Fitting a nanobody to a charged patch on an SH3b protein

Arginine and lysine are awkward things to cover with another protein. Their charged tips are comfortable in water, while their long stems can lie against greasy neighbors. This site on an SH3b domain-containing protein from Rhodospirillales bacterium TMPK1 mixes them with tryptophan, histidine and methionine, so a binder has to make up for the water it displaces from several kinds of surface.

The target sequence: MRVSFRLFLPFFAMFVAGAAMAADDAKNAARFQVLRSDKVNVRAGPATSYPIDWVFTRKGLPVEVVASFDTWRKIRDIEGTEGWVHQGMLAGRRSVIVQGKQPSPLRAEAKFGAPPVATLEPGVIGRLVRCDPTWCEVRVDSYRGWMTHEELWGVMPGEIVQ

The starting binder, a nanobody: QVQLVESGGGLVRTGGSLRLSCAASGSIYGEYIFKWYRQAPGLQREWIATIEDDEYNEYASSVEGRFTGSRENEETVYLYLNNLEPEDTAVYYCEVFDSETLEPYWGQGTQVTVSS

Backbone model:
Amino acid sequence: MRVSFRLFLPFFAMFVAGAAMAADDAKNAARFQVLRSDKVNVRAGPATSYPIDWVFTRKGLPVEVVASFDTWRKIRDIEGTEGWVHQGMLAGRRSVIVQGKQPSPLRAEAKFGAPPVATLEPGVIGRLVRCDPTWCEVRVDSYRGWMTHEELWGVMPGEIVQ
Amino acid sequence: QVQLVESGGGLVRTGGSLRLSCAASGSIYGEYIFKWYRQAPGLQREWIATIEDDEYNEYASSVEGRFTGSRENEETVYLYLNNLEPEDTAVYYCEVFDSETLEPYWGQGTQVTVSS
Repeated sequence: MRVSFRLFLPFFAMFVAGAAMAADDAKNAARFQVLRSDKVNVRAGPATSYPIDWVFTRKGLPVEVVASFDTWRKIRDIEGTEGWVHQGMLAGRRSVIVQGKQPSPLRAEAKFGAPPVATLEPGVIGRLVRCDPTWCEVRVDSYRGWMTHEELWGVMPGEIVQ
Repeated sequence: QVQLVESGGGLVRTGGSLRLSCAASGSIYGEYIFKWYRQAPGLQREWIATIEDDEYNEYASSVEGRFTGSRENEETVYLYLNNLEPEDTAVYYCEVFDSETLEPYWGQGTQVTVSS
């Protein structure tokens, strides 16, 4: 119950450091995944015998998988907080969090200066549809448009997502 | 406890279709997360699908495009098996995973046999 507020106020990028560490883990099926449930217990270690350190309360929240042990995954959130969750609580679809200190445009086209179809506050979660090396197509509610990798958490710099 | 009733298996020709169903009953602490597995003779049990909702289902590469899951309600899911091949012959199992306790519950399985 007390951890949900931390996930709604992200405002700094961790993607560069995370990218380097994720490249060494050959056992992870996907580097970025999402929470499958509105209640996901995060533990100090990779077993139910370890204490629960905190609880996620947001289905679809993107997390970075940074290590694996048996059926457990060590995840990192946008604030850099790490902990262990069971793989059954993760889904392979992709989402992103709008990051930065100011609202970012969800653009009608994949180019700088394109008119926005919406303006998104930091902390807004969107579905990741696809990325080329510069642009990601993102869906938020009924809006669909384009943002750069740097405006988003949940995608690596230059990552191609099909 | 949770009990599962699987149904819909049978004998079908290559290229045919079947609909499997899994109905759960009982109490859990979290929510039902439904998965489909299969076990062919002499092989290990293989994950084939996780049913979340119609938009976000996940499939093993061996069945993607041919099998489609759906969720009727919180306690009942289906697996539509289309364009079946002899290699799809297996006992198909439903698993319900309790999202809070991480406890799995398994059905008895339903046989699918695909003749050439």

Positions run sequentially along each chain, without antibody numbering. All structures and binding effects here are computed estimates, and none has been checked by experiment. In each round a script mutates the best design so far, the template, and the result is compared with it.

Round 1 changes L to Y at position 102, in the binder's CDR3 loop, where leucine rests against the target's W72, H86 and M89. Computed binding goes up, and this becomes the template. Tyrosine keeps those neighbors and reaches the target's T48, while the binder's E100 gains a hydrogen bond to target N41. The broader ring probably covers this patch more fully.

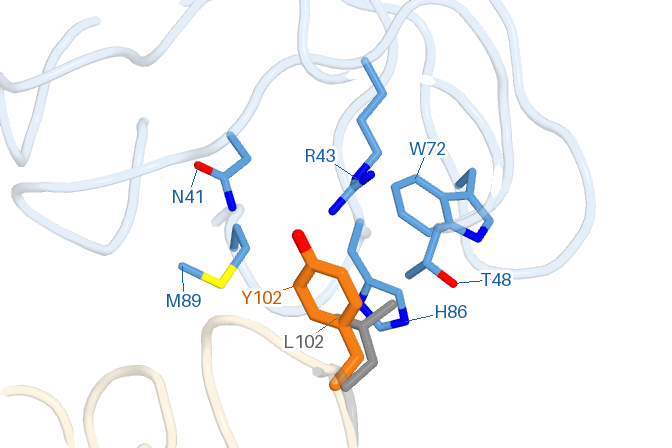
L to Y at position 102 near target T48, W72, H86 and M89, with the old side chain gray, the new one orange and target residues blue. These views use one predicted model apiece and draw its polar contacts as dashes; the text follows the consensus of the predictions, so the two can differ.

Round 2 combines I to W at position 33, Y to R at 56 and Y to I at 102. In CDR1, I33 touches the target's R36 and M89. In CDR2, Y56 lies against target R93 and R127, and Y102 covers the patch just described. Computed binding goes down. The nanobody shifts, its I102 misses target M89, and its R56 sits near the target's positive K59 and R93. Repulsion is a plausible cause, though the mutations cannot be separated.

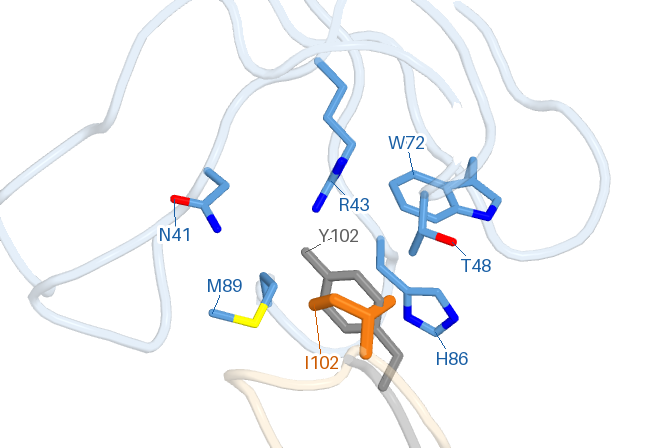
Y to I at position 102, with target T48, W72, H86 and M89.

Round 3 tries F to N at position 97, a CDR3 residue lying against the target's H86 and G88. Computed binding drops. Asparagine finds no lasting partner and the binder moves, which suggests that a small polar group cannot replace the nonpolar contact.

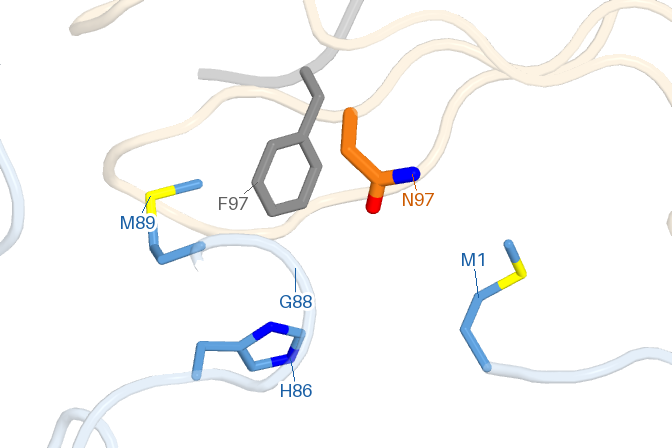
F to N at position 97, beside target H86, G88 and M89.

Round 4 makes T to K at position 50, where the CDR2 threonine only grazes the target's R36. Computed binding goes down sharply, and no reliable complex emerges. Lysine may be too long here, and would bring positive charge toward the arginine, but there are no trustworthy contacts to check.

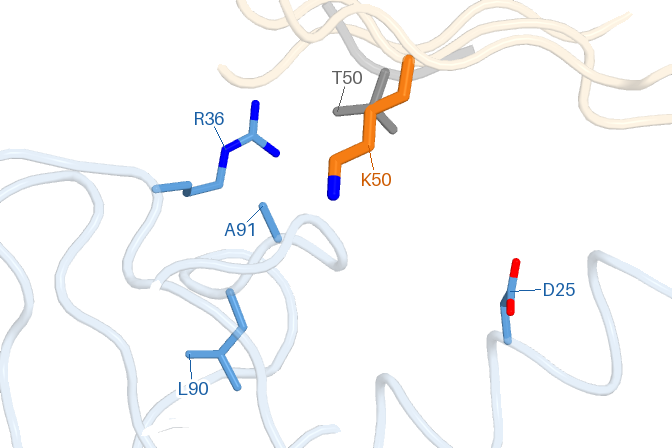
T to K at position 50, with target D25, R36 and A91.

Round 5 changes Y to D at position 56, replacing the ring that leans on target R93 and R127. Computed binding rises, and the template takes on D56. Aspartate still touches R93 and now forms salt bridges with both arginines. Pairing with their charges seems to be worth more than covering them with a ring.

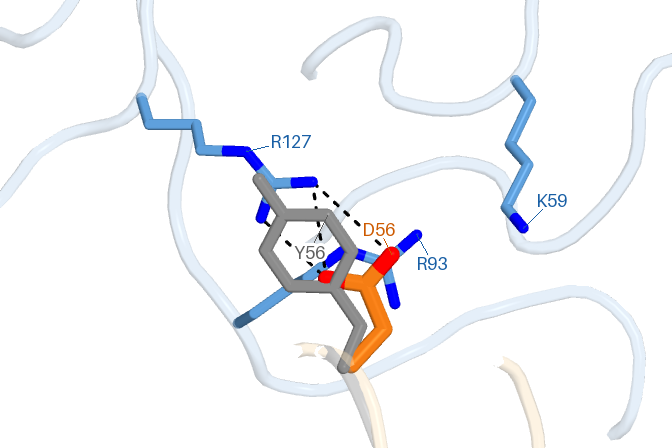
Y to D at position 56, among target K59, R93 and R127.

Round 6 brings Y to S at position 29, F to L at 97 and Y to L at 102. The binder's Y29 has no regular partner, F97 meets target H86 and G88, and Y102 spans target T48, W72, H86 and M89. Computed binding holds about level, so the template stays. In a shifted pose, L97 loses H86 and L102 loses T48, while the binder's E55 settles against target R127. Gains and losses may cancel.

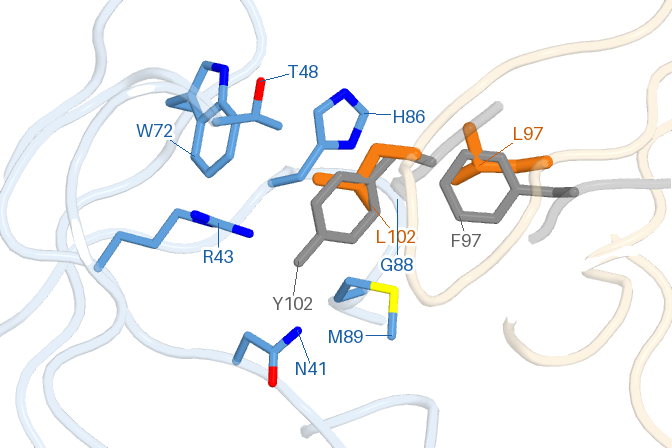
Y to L at position 102 and F to L at 97, with target T48, W72, H86, G88 and M89.

Round 7 makes F to L at position 97, E to K at 103 and P to T at 104. Of these CDR3 residues, only F97 steadily touches the target, at H86 and G88. Computed binding goes up, and all three mutations enter the template. L97 keeps both neighbors, while K103 and T104 make no lasting contact. The nanobody resettles with its framework W47 against target D24 and its E55 against target R127. That new seating may explain the gain, but no single mutation can claim it.

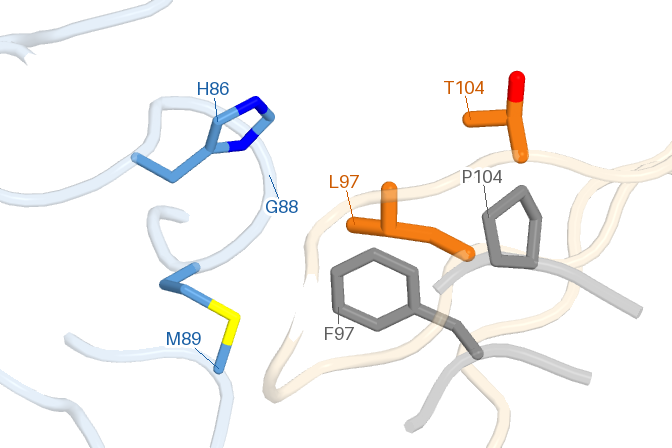
F to L at position 97 and P to T at 104, with target H86, G88 and M89.

Round 8 tries I to F at position 33, D to F at 56 and E to D at 100. I33 touches target R36 and M89, D56 by now pairs with target K59 as well as R93 and R127, and E100 holds target K39 and N41. Computed binding falls steeply. F33 adds contact with target S37, but F56 cannot form salt bridges and the shorter D100 loses N41. The binder's E52 also gives up its salt bridge to R36. Lost polar pairing probably outweighs the added ring surface.

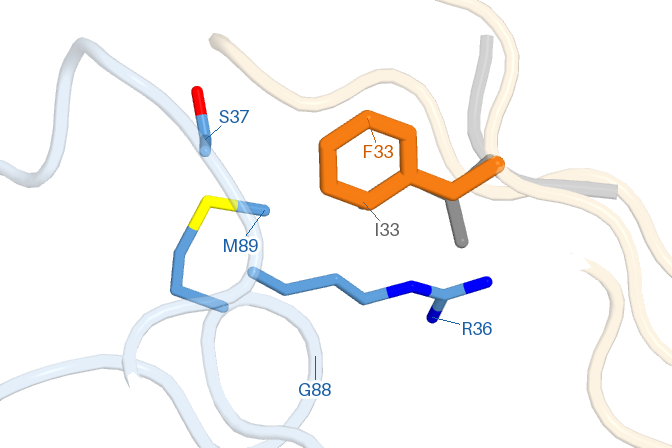
I to F at position 33, against target R36, S37 and M89.

Round 9 changes E to H at position 52, a CDR2 glutamate with salt bridges to the target's R36, K59 and R93. The result is a large drop in computed binding. Histidine hydrogen bonds to R36 and touches target A91, but the salt bridges vanish and the pose moves. A mostly neutral ring apparently cannot balance this much positive charge.

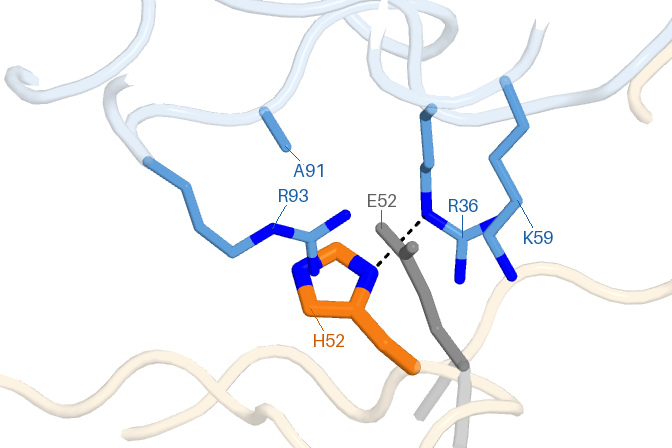
E to H at position 52, surrounded by target R36, K59, A91 and R93.

Round 10 makes D to A at position 56, where aspartate pairs with target K59, R93 and R127. Computed binding goes down. Alanine only brushes R93, and the binder's neighboring E55 loses R127 as the pose shifts. This suggests that the gain in round 5 involves the acid itself, beyond simply removing a bulky ring.

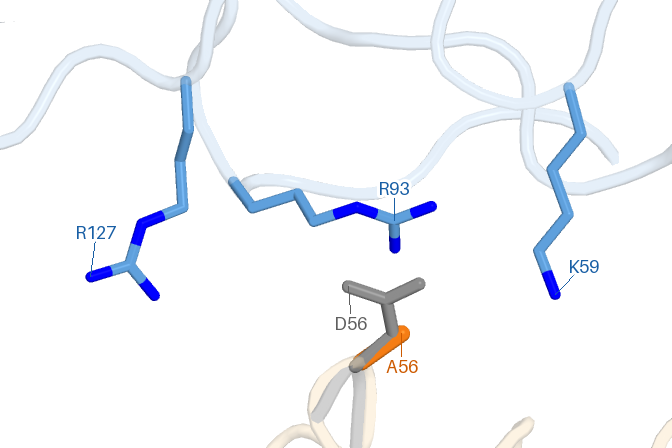
D to A at position 56, facing target K59, R93 and R127.

Round 11 tries L to N at position 97, where leucine sits on target H86 and G88. Computed binding goes down a long way. Asparagine again holds nothing steadily, and the binder's I33 and W47 slip off target M89 and D24. Leucine and asparagine are similar in size, so polarity is the likely problem.

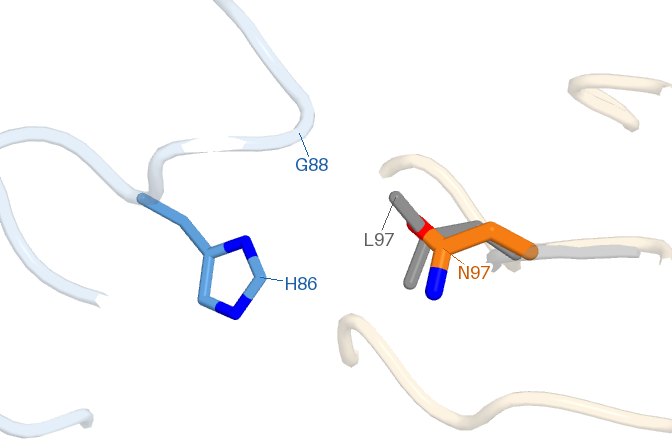
L to N at position 97, next to target H86 and G88.

Round 12 combines E to M at position 55, E to D at 58 and E to Y at 100. E55 pairs with target R127 and R139, and E100 holds target K39 and N41. E58 pairs with target R36, touches A91 and hydrogen bonds to the G92 backbone. Computed binding drops heavily. M55 has no steady partner, D58 keeps only R36, and Y100 skims the target's N41 and I52. Both lost charge and shorter reach could contribute.

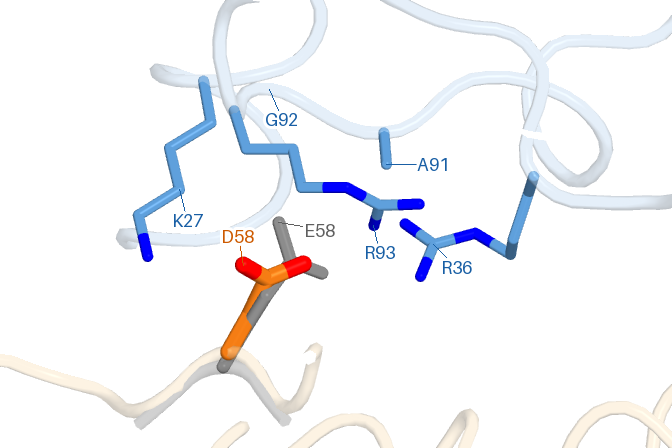
E to D at position 58, with target R36, A91, G92 and R93.

Round 13 changes D to L at position 53, a CDR2 residue paired with the target's K59. Computed binding declines. Leucine makes no lasting contact. The binder's D54 takes over the lysine, but its E52 loses that partner and its E55 loses target R127. The aspartate may help keep the whole acidic loop aligned.

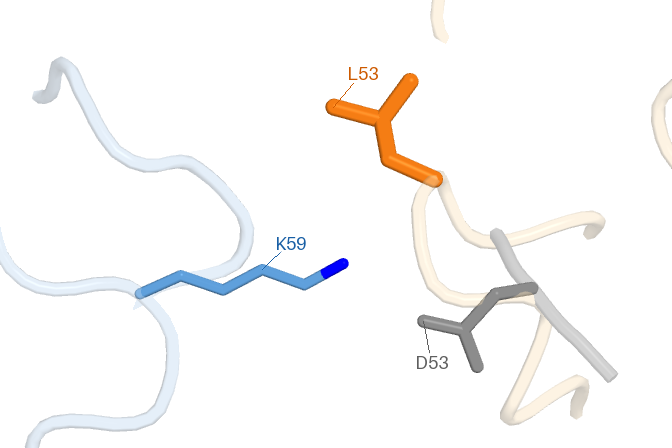
D to L at position 53 near target K59, with the old binder laid onto the new pose.

Round 14 makes E to D at position 58, L to R at 97 and Y to W at 102. E58 reaches target R36, A91 and G92, L97 covers H86 and G88, and Y102 lies across T48, W72, H86 and M89. Computed binding goes far down, with no dependable pose. Charge at 97 or crowding at 102 could be responsible, but there are no contacts to tell us.

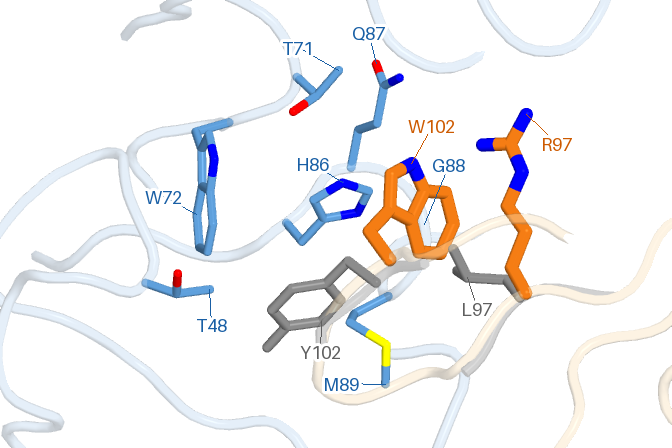
Y to W at position 102 and L to R at 97, laid onto the earlier pose near target W72, H86, G88 and M89.

Round 15 brings T to N at position 50, E to D at 52 and L to Q at 97. T50 grazes target R36, E52 pairs with R36, K59 and R93, and L97 rests on H86 and G88. Computed binding falls substantially. N50 now lies against R36, but the shorter D52 misses it, the binder's E58 loses its salt bridge to it, and Q97 makes only glancing contacts. Leaving R36 without these acids is one likely cost.

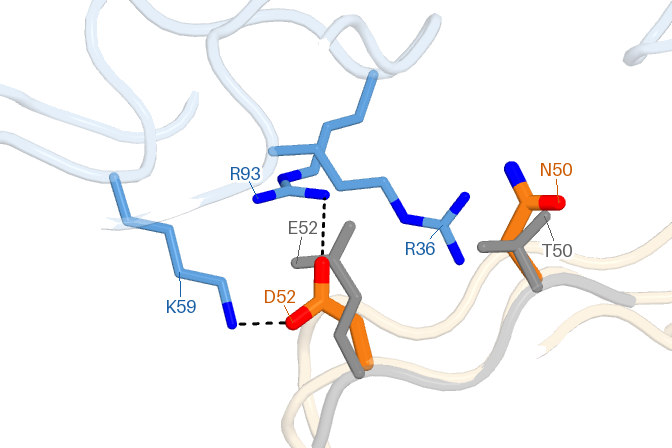
E to D at position 52 and T to N at 50 near target R36, K59 and R93, with the old binder laid onto the new pose.

Round 16 tests T to N at position 50 alone, replacing the threonine at the edge of target R36. Computed binding goes down by a wide margin. Asparagine only skims target D24 and R36, yet the binder's E58 again loses its salt bridge to R36, and its E31 loses a hydrogen bond to target S37. Threonine may matter because it leaves its neighbors' pairings undisturbed.

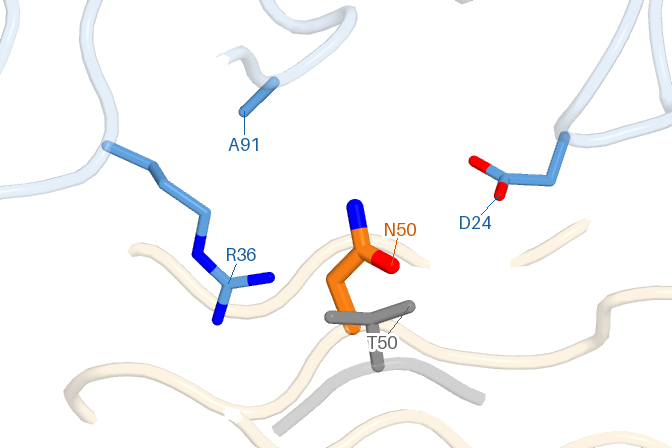
T to N at position 50, with target D24, R36 and A91.

Round 17 tries I to G at position 33, L to F at 97 and E to Y at 100. I33 touches target R36 and M89, L97 meets H86 and G88, and E100 holds K39 and N41. Computed binding plunges, and no credible pose is found. Phenylalanine served at 97 in earlier templates, so suspicion falls more on the other two mutations, though neither is tested alone.

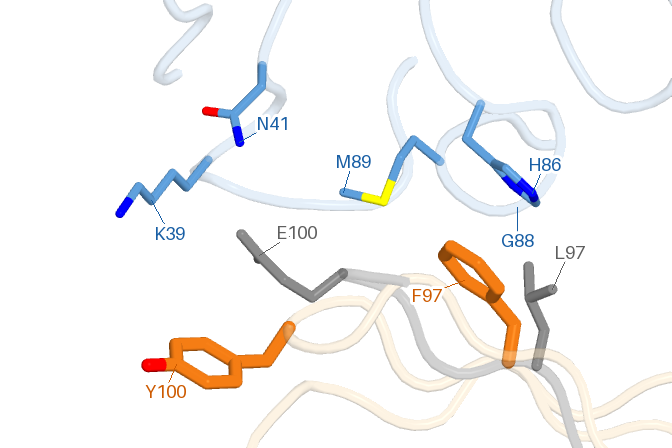
L to F at position 97 and E to Y at 100, with target K39, N41, H86 and G88.

The best design overall is the template from round 7, carrying D56, L97, Y102, K103 and T104. Its computed binding is far above that of the start, and its interface is predicted with confidence.

Its sequence: QVQLVESGGGLVRTGGSLRLSCAASGSIYGEYIFKWYRQAPGLQREWIATIEDDEDNEYASSVEGRFTGSRENEETVYLYLNNLEPEDTAVYYCEVLDSETYKTYWGQGTQVTVSS

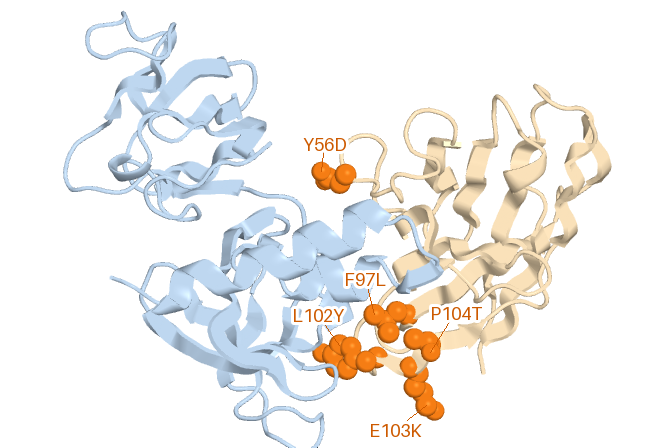
The final complex, with the target pale blue, the binder pale orange and the side chains that differ from the start as orange spheres.

The predictions favor an acidic CDR2 facing the target's R36, K59, R93, R127 and R139. Single mutations support E52, D53 and D56 on the binder. Its E55 and E58, along with E100 opposite target K39, also form salt bridges, though they are only changed in combinations. Beside this charged region, the models prefer a nonpolar residue at binder position 97, leucine or phenylalanine, over target H86 and G88. They favor tyrosine at 102 across target T48, W72, H86 and M89, and the binder keeps I33 against target R36 and M89.

The predictions argue against neutralizing the CDR2 acids, placing positive side chains near the target's basic cluster, or making position 97 polar. Shortening the glutamates looks risky too, although that evidence comes from combined mutations. Binder position 50 is best left as threonine: it hardly touches the target, yet both replacements sharply lower computed binding.